The binder covers a patch of a YdhG-like domain-containing protein from Chitinophagaceae, where loops and strands beside a short N-terminal helix present tyrosines, lysines and a leucine.

Target sequence: MTKLSDIETIDAYIDVFPKPVQKLLESVWQTIRKAAPDAMECINYKMPTFRLNGKNLVHFAAYEHHIGFYPTPDAITAFAAEIADYKNAKGSVQFPLDKPMPLDLISKMTAFRVKQMEEKVKTKPSKAAPGKNFMESLSAPAQRALANEGIKTLKQLSAYSEASLLKLHGFGKASLPILRSALAHAGLGFKQ

The starting design is a 64-residue minibinder: DDDEREYYRRIAYDMLEFLKSYITDPKEFKKEYFEIFSEAYEEIDFDDDILFEFLSVLIRFLKR

Folding the sequences together gives this model.
Amino acid sequence: MTKLSDIETIDAYIDVFPKPVQKLLESVWQTIRKAAPDAMECINYKMPTFRLNGKNLVHFAAYEHHIGFYPTPDAITAFAAEIADYKNAKGSVQFPLDKPMPLDLISKMTAFRVKQMEEKVKTKPSKAAPGKNFMESLSAPAQRALANEGIKTLKQLSAYSEASLLKLHGFGKASLPILRSALAHAGLGFKQ
Amino acid sequence: DDDEREYYRRIAYDMLEFLKSYITDPKEFKKEYFEIFSEAYEEIDFDDDILFEFLSVLIRFLKR
């Protein structure tokens, strides 16, 4: 039996279940992945988890008789009519293993959460303090890259060139326009 | 708020159902439970009501 401490990926999580359940979990996993292609995958609360913009987006997990899907209370409220025939609570819904898995509904609920998270990002930058809030606009890998370098403020960031940032593991070109804009608003720029 | 409180309460109960199939050692169970507690605490600032709900789940499980 696999130790719980060894379950660090969604692949490893799925492997601990019987083959019929693995097939269902795989279909749910790939459905969410397609609906949230920019989300980071991890294990949180011992559950398969998708994170976007530094926050949990959705979770899913298998139990003896159902798959639990945890898209947050806002999604449950928004899809109340579509989930009315499933057992549900304030932030979760149960999909029985002995019925067809509603992959289209899972996709729609995930897409709702992605849109909700994207709207949050668009409204936040105008209130951001120079240091920390520029981090919230970056992907999770880019945030980790800057944190590992000890970069917490725009002044610290301005000591780096764009080329030196691209050498950091997990930091890609997509982050540079965001950071240029943040530096410019603070009256700064990247090192030449 | 009350919806966010109930969301995390449900996650805690569902996690305990999952953990029961893997853990017979009380020390390992406590370790795994407190890791989940720490993760939830990092996600949101707990008020006393949310903290109480998480601890209540642990206490009820250990009394079994």

All structures and outcomes here are computed, not measured, so real binding may differ. Each step changes the running best, initially the starting design. Changed residues are always the binder's, and the residues they touch are the target's.

## Step 1: Position 22

Tyr22, in the binder's first helix, rests against Leu4 and Val16. Would changing tyrosine 22 to aspartate weaken binding?

Result: Yes, weaker binding is predicted, and the variant has no reliable placement. A short, charged side chain probably suits these nonpolar neighbours poorly.

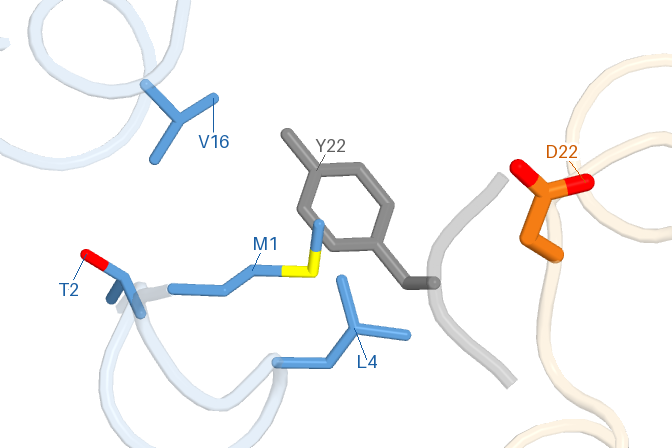
Tyrosine 22 to aspartate, laid onto the earlier pose, with the old side chain gray, the new one orange and target residues, including Leu4 and Val16, blue. The close-ups each come from a single predicted structure, whose polar contacts are dashed; the description keeps to bonds found in a majority of the models.

## Step 2: Positions 8 and 14

In the first helix, Tyr8 touches Tyr45, while Asp14 contacts Tyr63 and hydrogen-bonds to Tyr70. What happens with tyrosine 8 to tryptophan plus aspartate 14 to methionine?

Result: Predicted binding decreases, and the pose is uncertain. Methionine gives up the carboxylate and tryptophan adds bulk; either could be responsible.

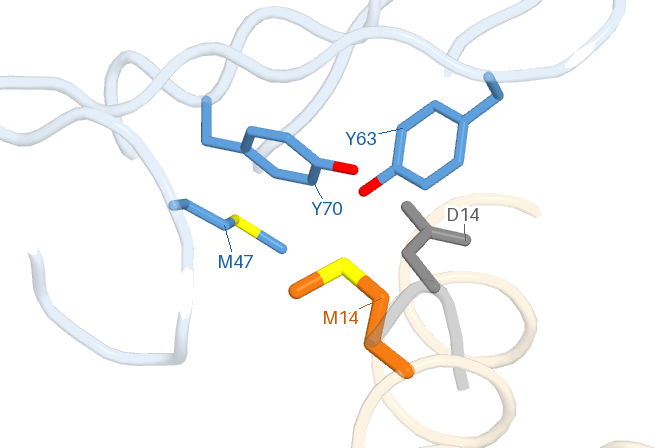
Aspartate 14 to methionine on the earlier pose, near Met47, Tyr63 and Tyr70.

## Step 3: Position 7

Tyr7, also in the first helix, nestles among Tyr70, Thr72, Pro73 and Gly91. Which way does binding go with tyrosine 7 to arginine?

Result: Downward, in the prediction, with no dependable pose. A flexible, charged chain probably cannot replace the flat ring.

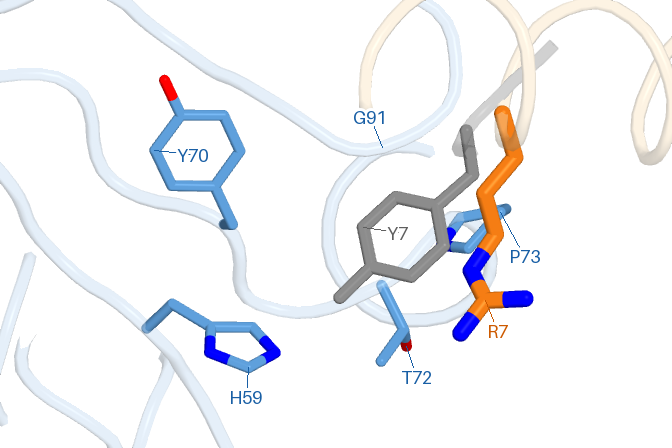
Tyrosine 7 to arginine on the earlier pose, beside Tyr70, Thr72, Pro73 and Gly91.

## Step 4: Positions 14 and 40

Asp14 hydrogen-bonds to Tyr70, and Ala40, in the second helix, touches Tyr45. Where, if anywhere, do aspartate 14 to glutamate and alanine 40 to serine move binding?

Result: Predicted binding moves down, and the binder's placement is doubtful. Extra length at 14 or polarity at 40 may be the cause.

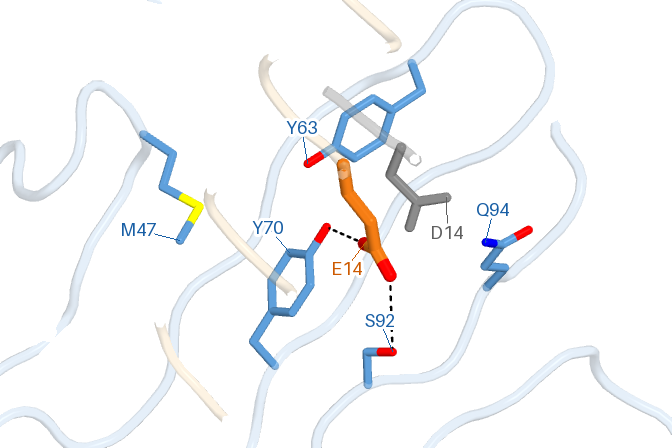
Aspartate 14 to glutamate, near Tyr63 and Tyr70.

## Step 5: Position 36

Ile36, in the second helix, lies against Tyr45 and Lys46. What happens to affinity on changing isoleucine 36 to tyrosine?

Result: Computed affinity falls, without a trustworthy pose. An aromatic ring may be too bulky here.

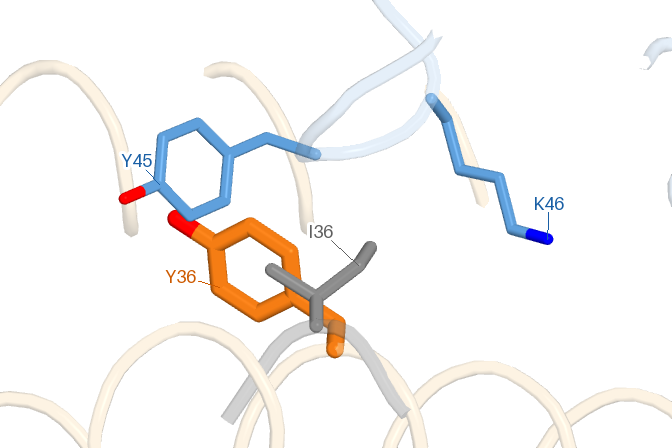
Isoleucine 36 to tyrosine on the earlier pose, beside Tyr45 and Lys46.

## Step 6: Positions 11 and 14

Ile11, midway along the first helix, touches Tyr45 and Tyr70, and Asp14 meets Tyr63 and Tyr70. How do isoleucine 11 to leucine and aspartate 14 to tyrosine affect recognition?

Result: Recognition is expected to suffer, and no clear pose emerges. Every replacement of Asp14 has accompanied a loss, but always alongside another change, so its role stays unproven.

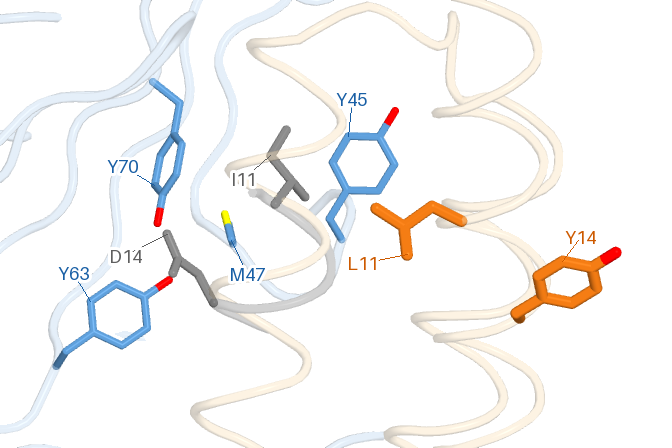
Isoleucine 11 to leucine and aspartate 14 to tyrosine on the earlier pose, near Tyr45, Tyr63 and Tyr70.

## Step 7: Position 11

Would changing only isoleucine 11 to tyrosine, where it touches Tyr45 and Tyr70, make the binder bind less well?

Result: Yes, by prediction, and again the placement is unreliable. The space between the target's rings probably fits isoleucine better than another ring.

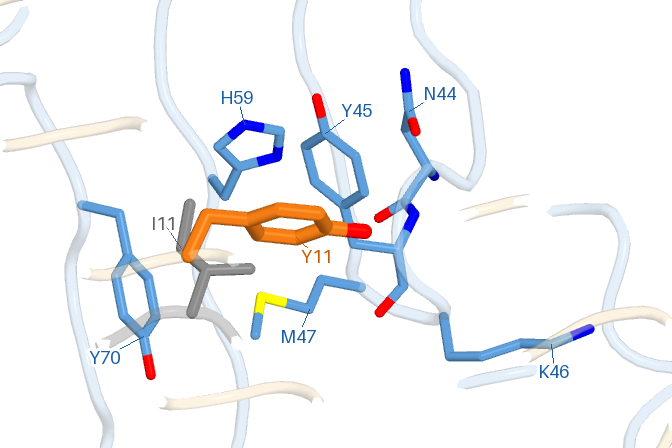
Isoleucine 11 to tyrosine on the earlier pose, near Tyr45, Met47, His59 and Tyr70.

## Step 8: Position 10

Arg10, in the first helix, only grazes Tyr70, Ala89 and Ser92. Suppose we change arginine 10 to glutamate: what happens to binding?

Result: Predicted binding increases greatly, and this becomes the running best. Glu10 hydrogen-bonds to the backbone of Lys90, Gly91 and Ser92, and to the Ser92 side chain. The loop's backbone NH groups probably welcome a carboxylate, which accepts hydrogen bonds where arginine donates them.

The pose also shifts. The binder's Tyr7 and Ile11 now pack against His59 and its Tyr8 hydrogen-bonds to Asn56, while contacts with target Tyr13 and Val16 disappear.

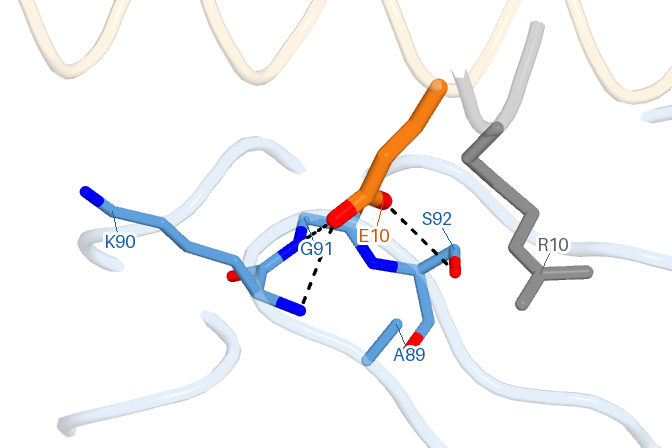
Arginine 10 to glutamate, with the old binder laid onto the new pose, beside Ala89, Lys90, Gly91 and Ser92.

## Step 9: Position 7

Besides its ring contacts, Tyr7 now hydrogen-bonds to His59 and the Tyr70 backbone. Which way does binding go with tyrosine 7 to phenylalanine?

Result: Modelled binding deteriorates. Phenylalanine keeps the packing but loses both hydrogen bonds, suggesting that the hydroxyl matters. The binder's Glu10 also loses part of its hold on the loop.

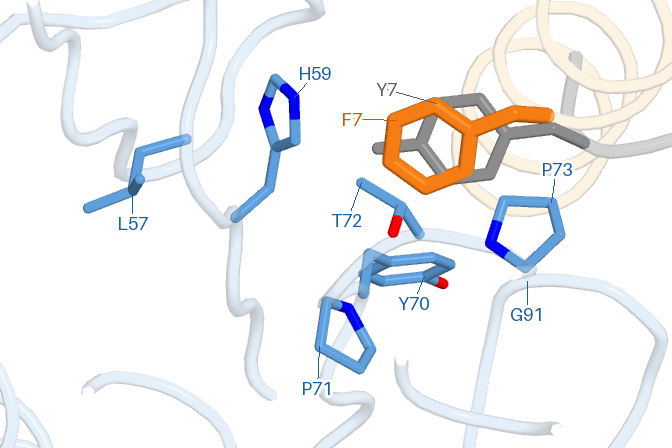
Tyrosine 7 to phenylalanine, among His59, Tyr70, Thr72 and Pro73.

## Step 10: Position 7

Tyr7 lies among His59, Tyr70, Thr72, Pro73 and Gly91. In what direction, if any, would tyrosine 7 to glutamate move binding?

Result: Sharply downward in the prediction, with no credible pose. Having disfavored both charges and a bare ring, this site seems to need ring and hydroxyl together.

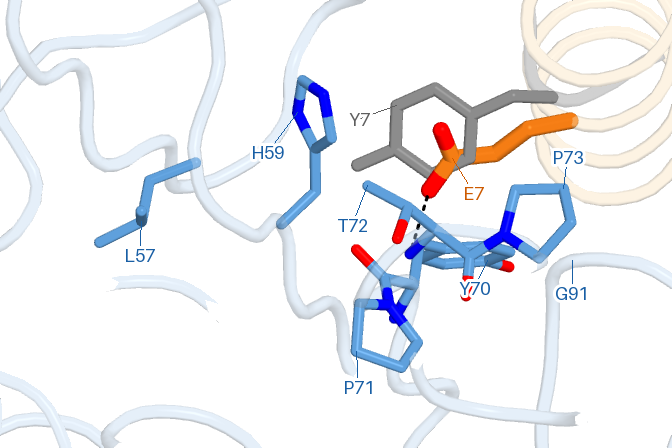
Tyrosine 7 to glutamate, among His59, Tyr70, Thr72 and Pro73.

## Step 11: Positions 15 and 42

Met15, in the first helix, contacts Lys46 and Met47; Glu42, in the second, just brushes Pro141 and Gly170. What do methionine 15 to tyrosine and glutamate 42 to phenylalanine do to affinity?

Result: Predicted affinity falls steeply, and the pose becomes uncertain. Crowding at 15 is plausible, but the two effects cannot be separated.

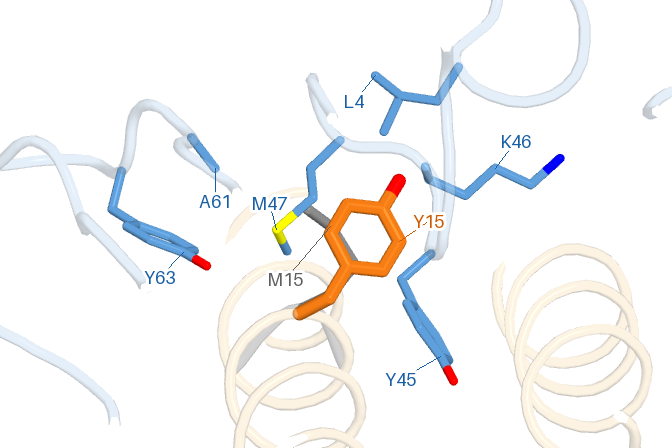
Methionine 15 to tyrosine, near Tyr45, Lys46, Met47 and Tyr63.

## Step 12: Position 6

Glu6, early in the first helix, leans on Lys90. How does glutamate 6 to aspartate affect recognition?

Result: Modelled recognition looks essentially the same, and the change is not kept. Asp6 forms a salt bridge with Lys90, but the binder's Glu10 loses backbone hydrogen bonds to Lys90 and Ser92. These effects may cancel.

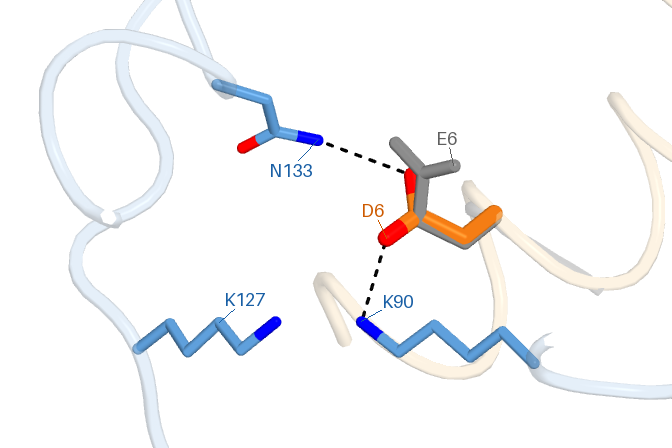
Glutamate 6 to aspartate, with the old binder laid onto the new pose, near Lys90.

## Step 13: Positions 18 and 32

Phe18, in the first helix, touches Tyr63; Glu32, in the second, touches Ser5 and forms a salt bridge with Lys46. Would phenylalanine 18 to arginine plus glutamate 32 to tyrosine weaken binding?

Result: Yes, much weaker binding is predicted. Arg18 hydrogen-bonds to the backbone of Ala62 and Tyr32 to that of Leu4, but the salt bridge is gone and the binder's Tyr7 no longer packs against His59. The new bonds apparently cannot compensate, and neither change is isolated.

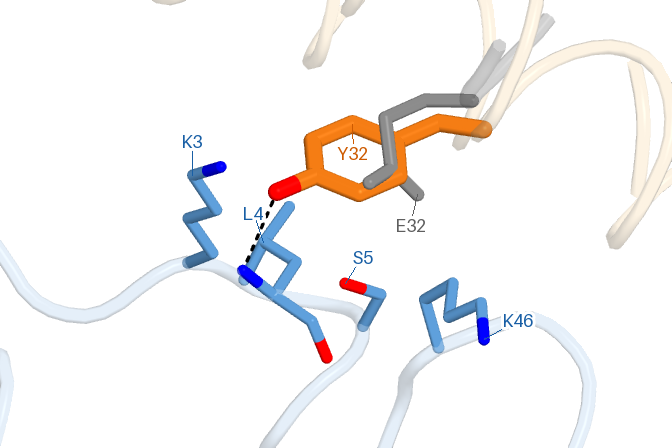
Glutamate 32 to tyrosine, near Lys3, Leu4, Ser5 and Lys46.

## Step 14: Position 11

Ile11 is now surrounded by Tyr45, Met47, His59 and Tyr70. What happens to binding with isoleucine 11 to threonine?

Result: Predicted binding decreases greatly. Threonine touches the same residues, but the binder's Tyr8 loses Tyr45 and Asn56. A smaller, polar side chain probably suits this largely nonpolar pocket badly.

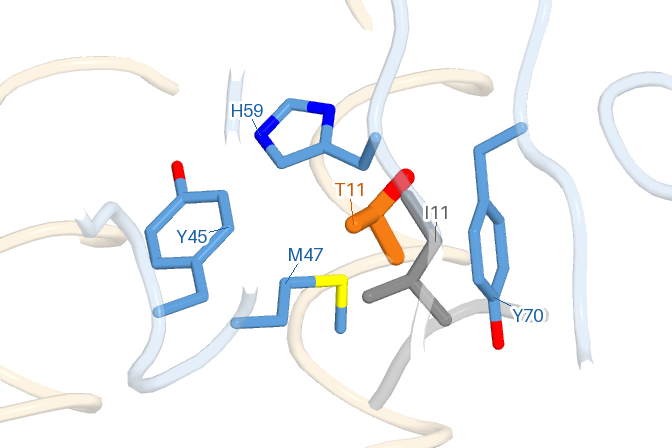
Isoleucine 11 to threonine, among Tyr45, Met47, His59 and Tyr70.

## Step 15: Position 36

Ile36 now rests on Lys46. Which way does binding go with isoleucine 36 to phenylalanine?

Result: Far downward, as computed. Phe36 also reaches Tyr45, but the binder's first helix loses contacts: Asp3 with Pro73, Tyr7 with His59 and Ala12 with Tyr45. As with tyrosine here, the ring's bulk may push the binder out of position.

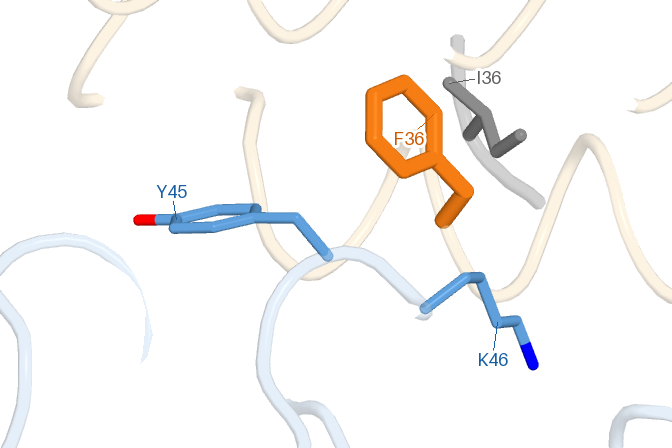
Isoleucine 36 to phenylalanine, beside Tyr45 and Lys46.

## Step 16: Positions 12 and 22

In the first helix, Ala12 touches Tyr45 and Tyr22 touches Leu4. Where do alanine 12 to methionine and tyrosine 22 to asparagine move binding?

Result: Predicted binding drops heavily. Neither new residue stays in contact with the target, and the binder's Ile11 loses Met47 and His59. This fits a need for a large side chain at 22, though Met12 may share the blame.

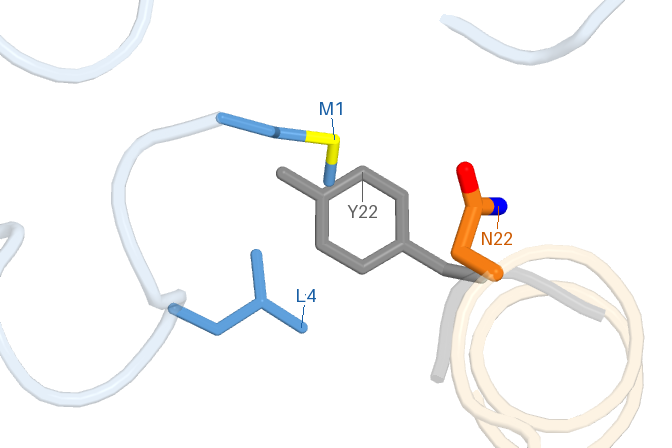
Tyrosine 22 to asparagine, near Met1 and Leu4.

## Step 17: Position 11

Ile11 contacts Tyr45, Met47, His59 and Tyr70. What happens to affinity with isoleucine 11 to valine?

Result: Expected affinity falls, though less than with threonine. The neighbours are unchanged, so the contacts do not explain it. Valine, one carbon smaller, may fill the pocket less snugly while avoiding threonine's polarity.

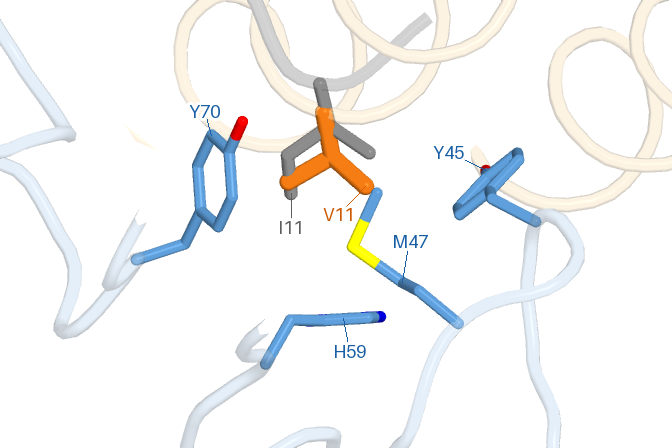
Isoleucine 11 to valine, among Tyr45, Met47, His59 and Tyr70.

## Step 18: Positions 15 and 43

Met15 lies against Lys46 and Met47; Glu43, in the second helix, scarcely reaches Tyr45, Ser139 and Pro141. How do methionine 15 to glutamine and glutamate 43 to aspartate affect recognition?

Result: Predicted recognition improves, and both changes are kept. Gln15 hydrogen-bonds to Tyr63 and the backbone of Tyr45 and Lys46, while still touching Met47. Its amide probably satisfies polar groups that methionine cannot, at a similar size. Asp43 hydrogen-bonds to Tyr45, so either change, or both, may explain the gain.

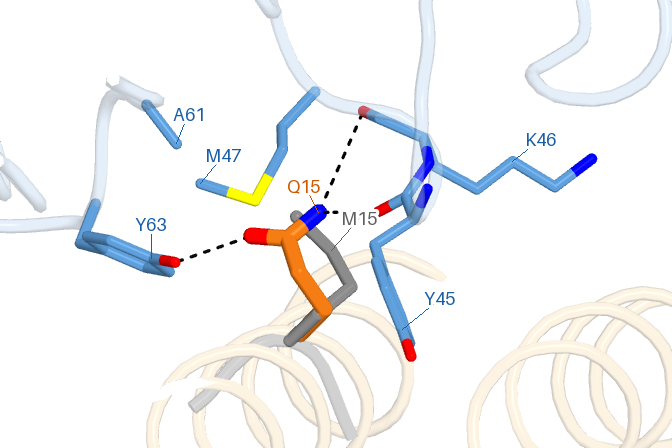
Methionine 15 to glutamine, near Tyr45, Lys46, Met47 and Tyr63.

## What the predictions favor

The best design overall carries arginine 10 to glutamate, methionine 15 to glutamine and glutamate 43 to aspartate. It is predicted to bind far better than the start, with a confidently modelled interface.

Final sequence: DDDEREYYREIAYDQLEFLKSYITDPKEFKKEYFEIFSEAYEDIDFDDDILFEFLSVLIRFLKR

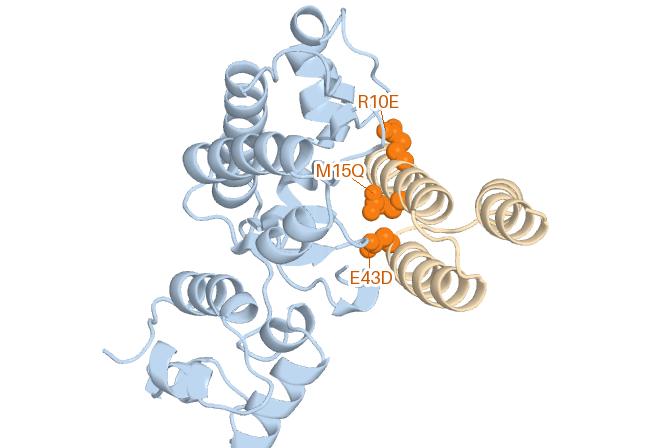
The final complex, target pale blue and binder pale orange, with side chains that differ from the start as orange spheres.

The binder's first helix carries most of the interface. The predictions favor tyrosine at 7, with ring and hydroxyl engaged around target His59 and Tyr70; glutamate at 10, facing the target's Lys90 to Ser92 backbone; and isoleucine at 11, filling the pocket beside target Tyr45 and Met47. They also prefer to keep binder Tyr22 against Leu4 and binder Ile36 against Lys46.

Support is less direct for the binder's Gln15 and Asp43, which hydrogen-bond around target Tyr45, its Asp14 at Tyr70 and its Glu32 at Lys46, since these positions change only in pairs. Position 6 tolerates either acid.

The predictions argue against a charge or a missing hydroxyl at 7, a smaller, polar or aromatic residue at 11, aspartate at 22 and rings at 36. This target appears to want closely fitted nonpolar side chains, flanked by polar groups that reach its exposed backbone and tyrosines.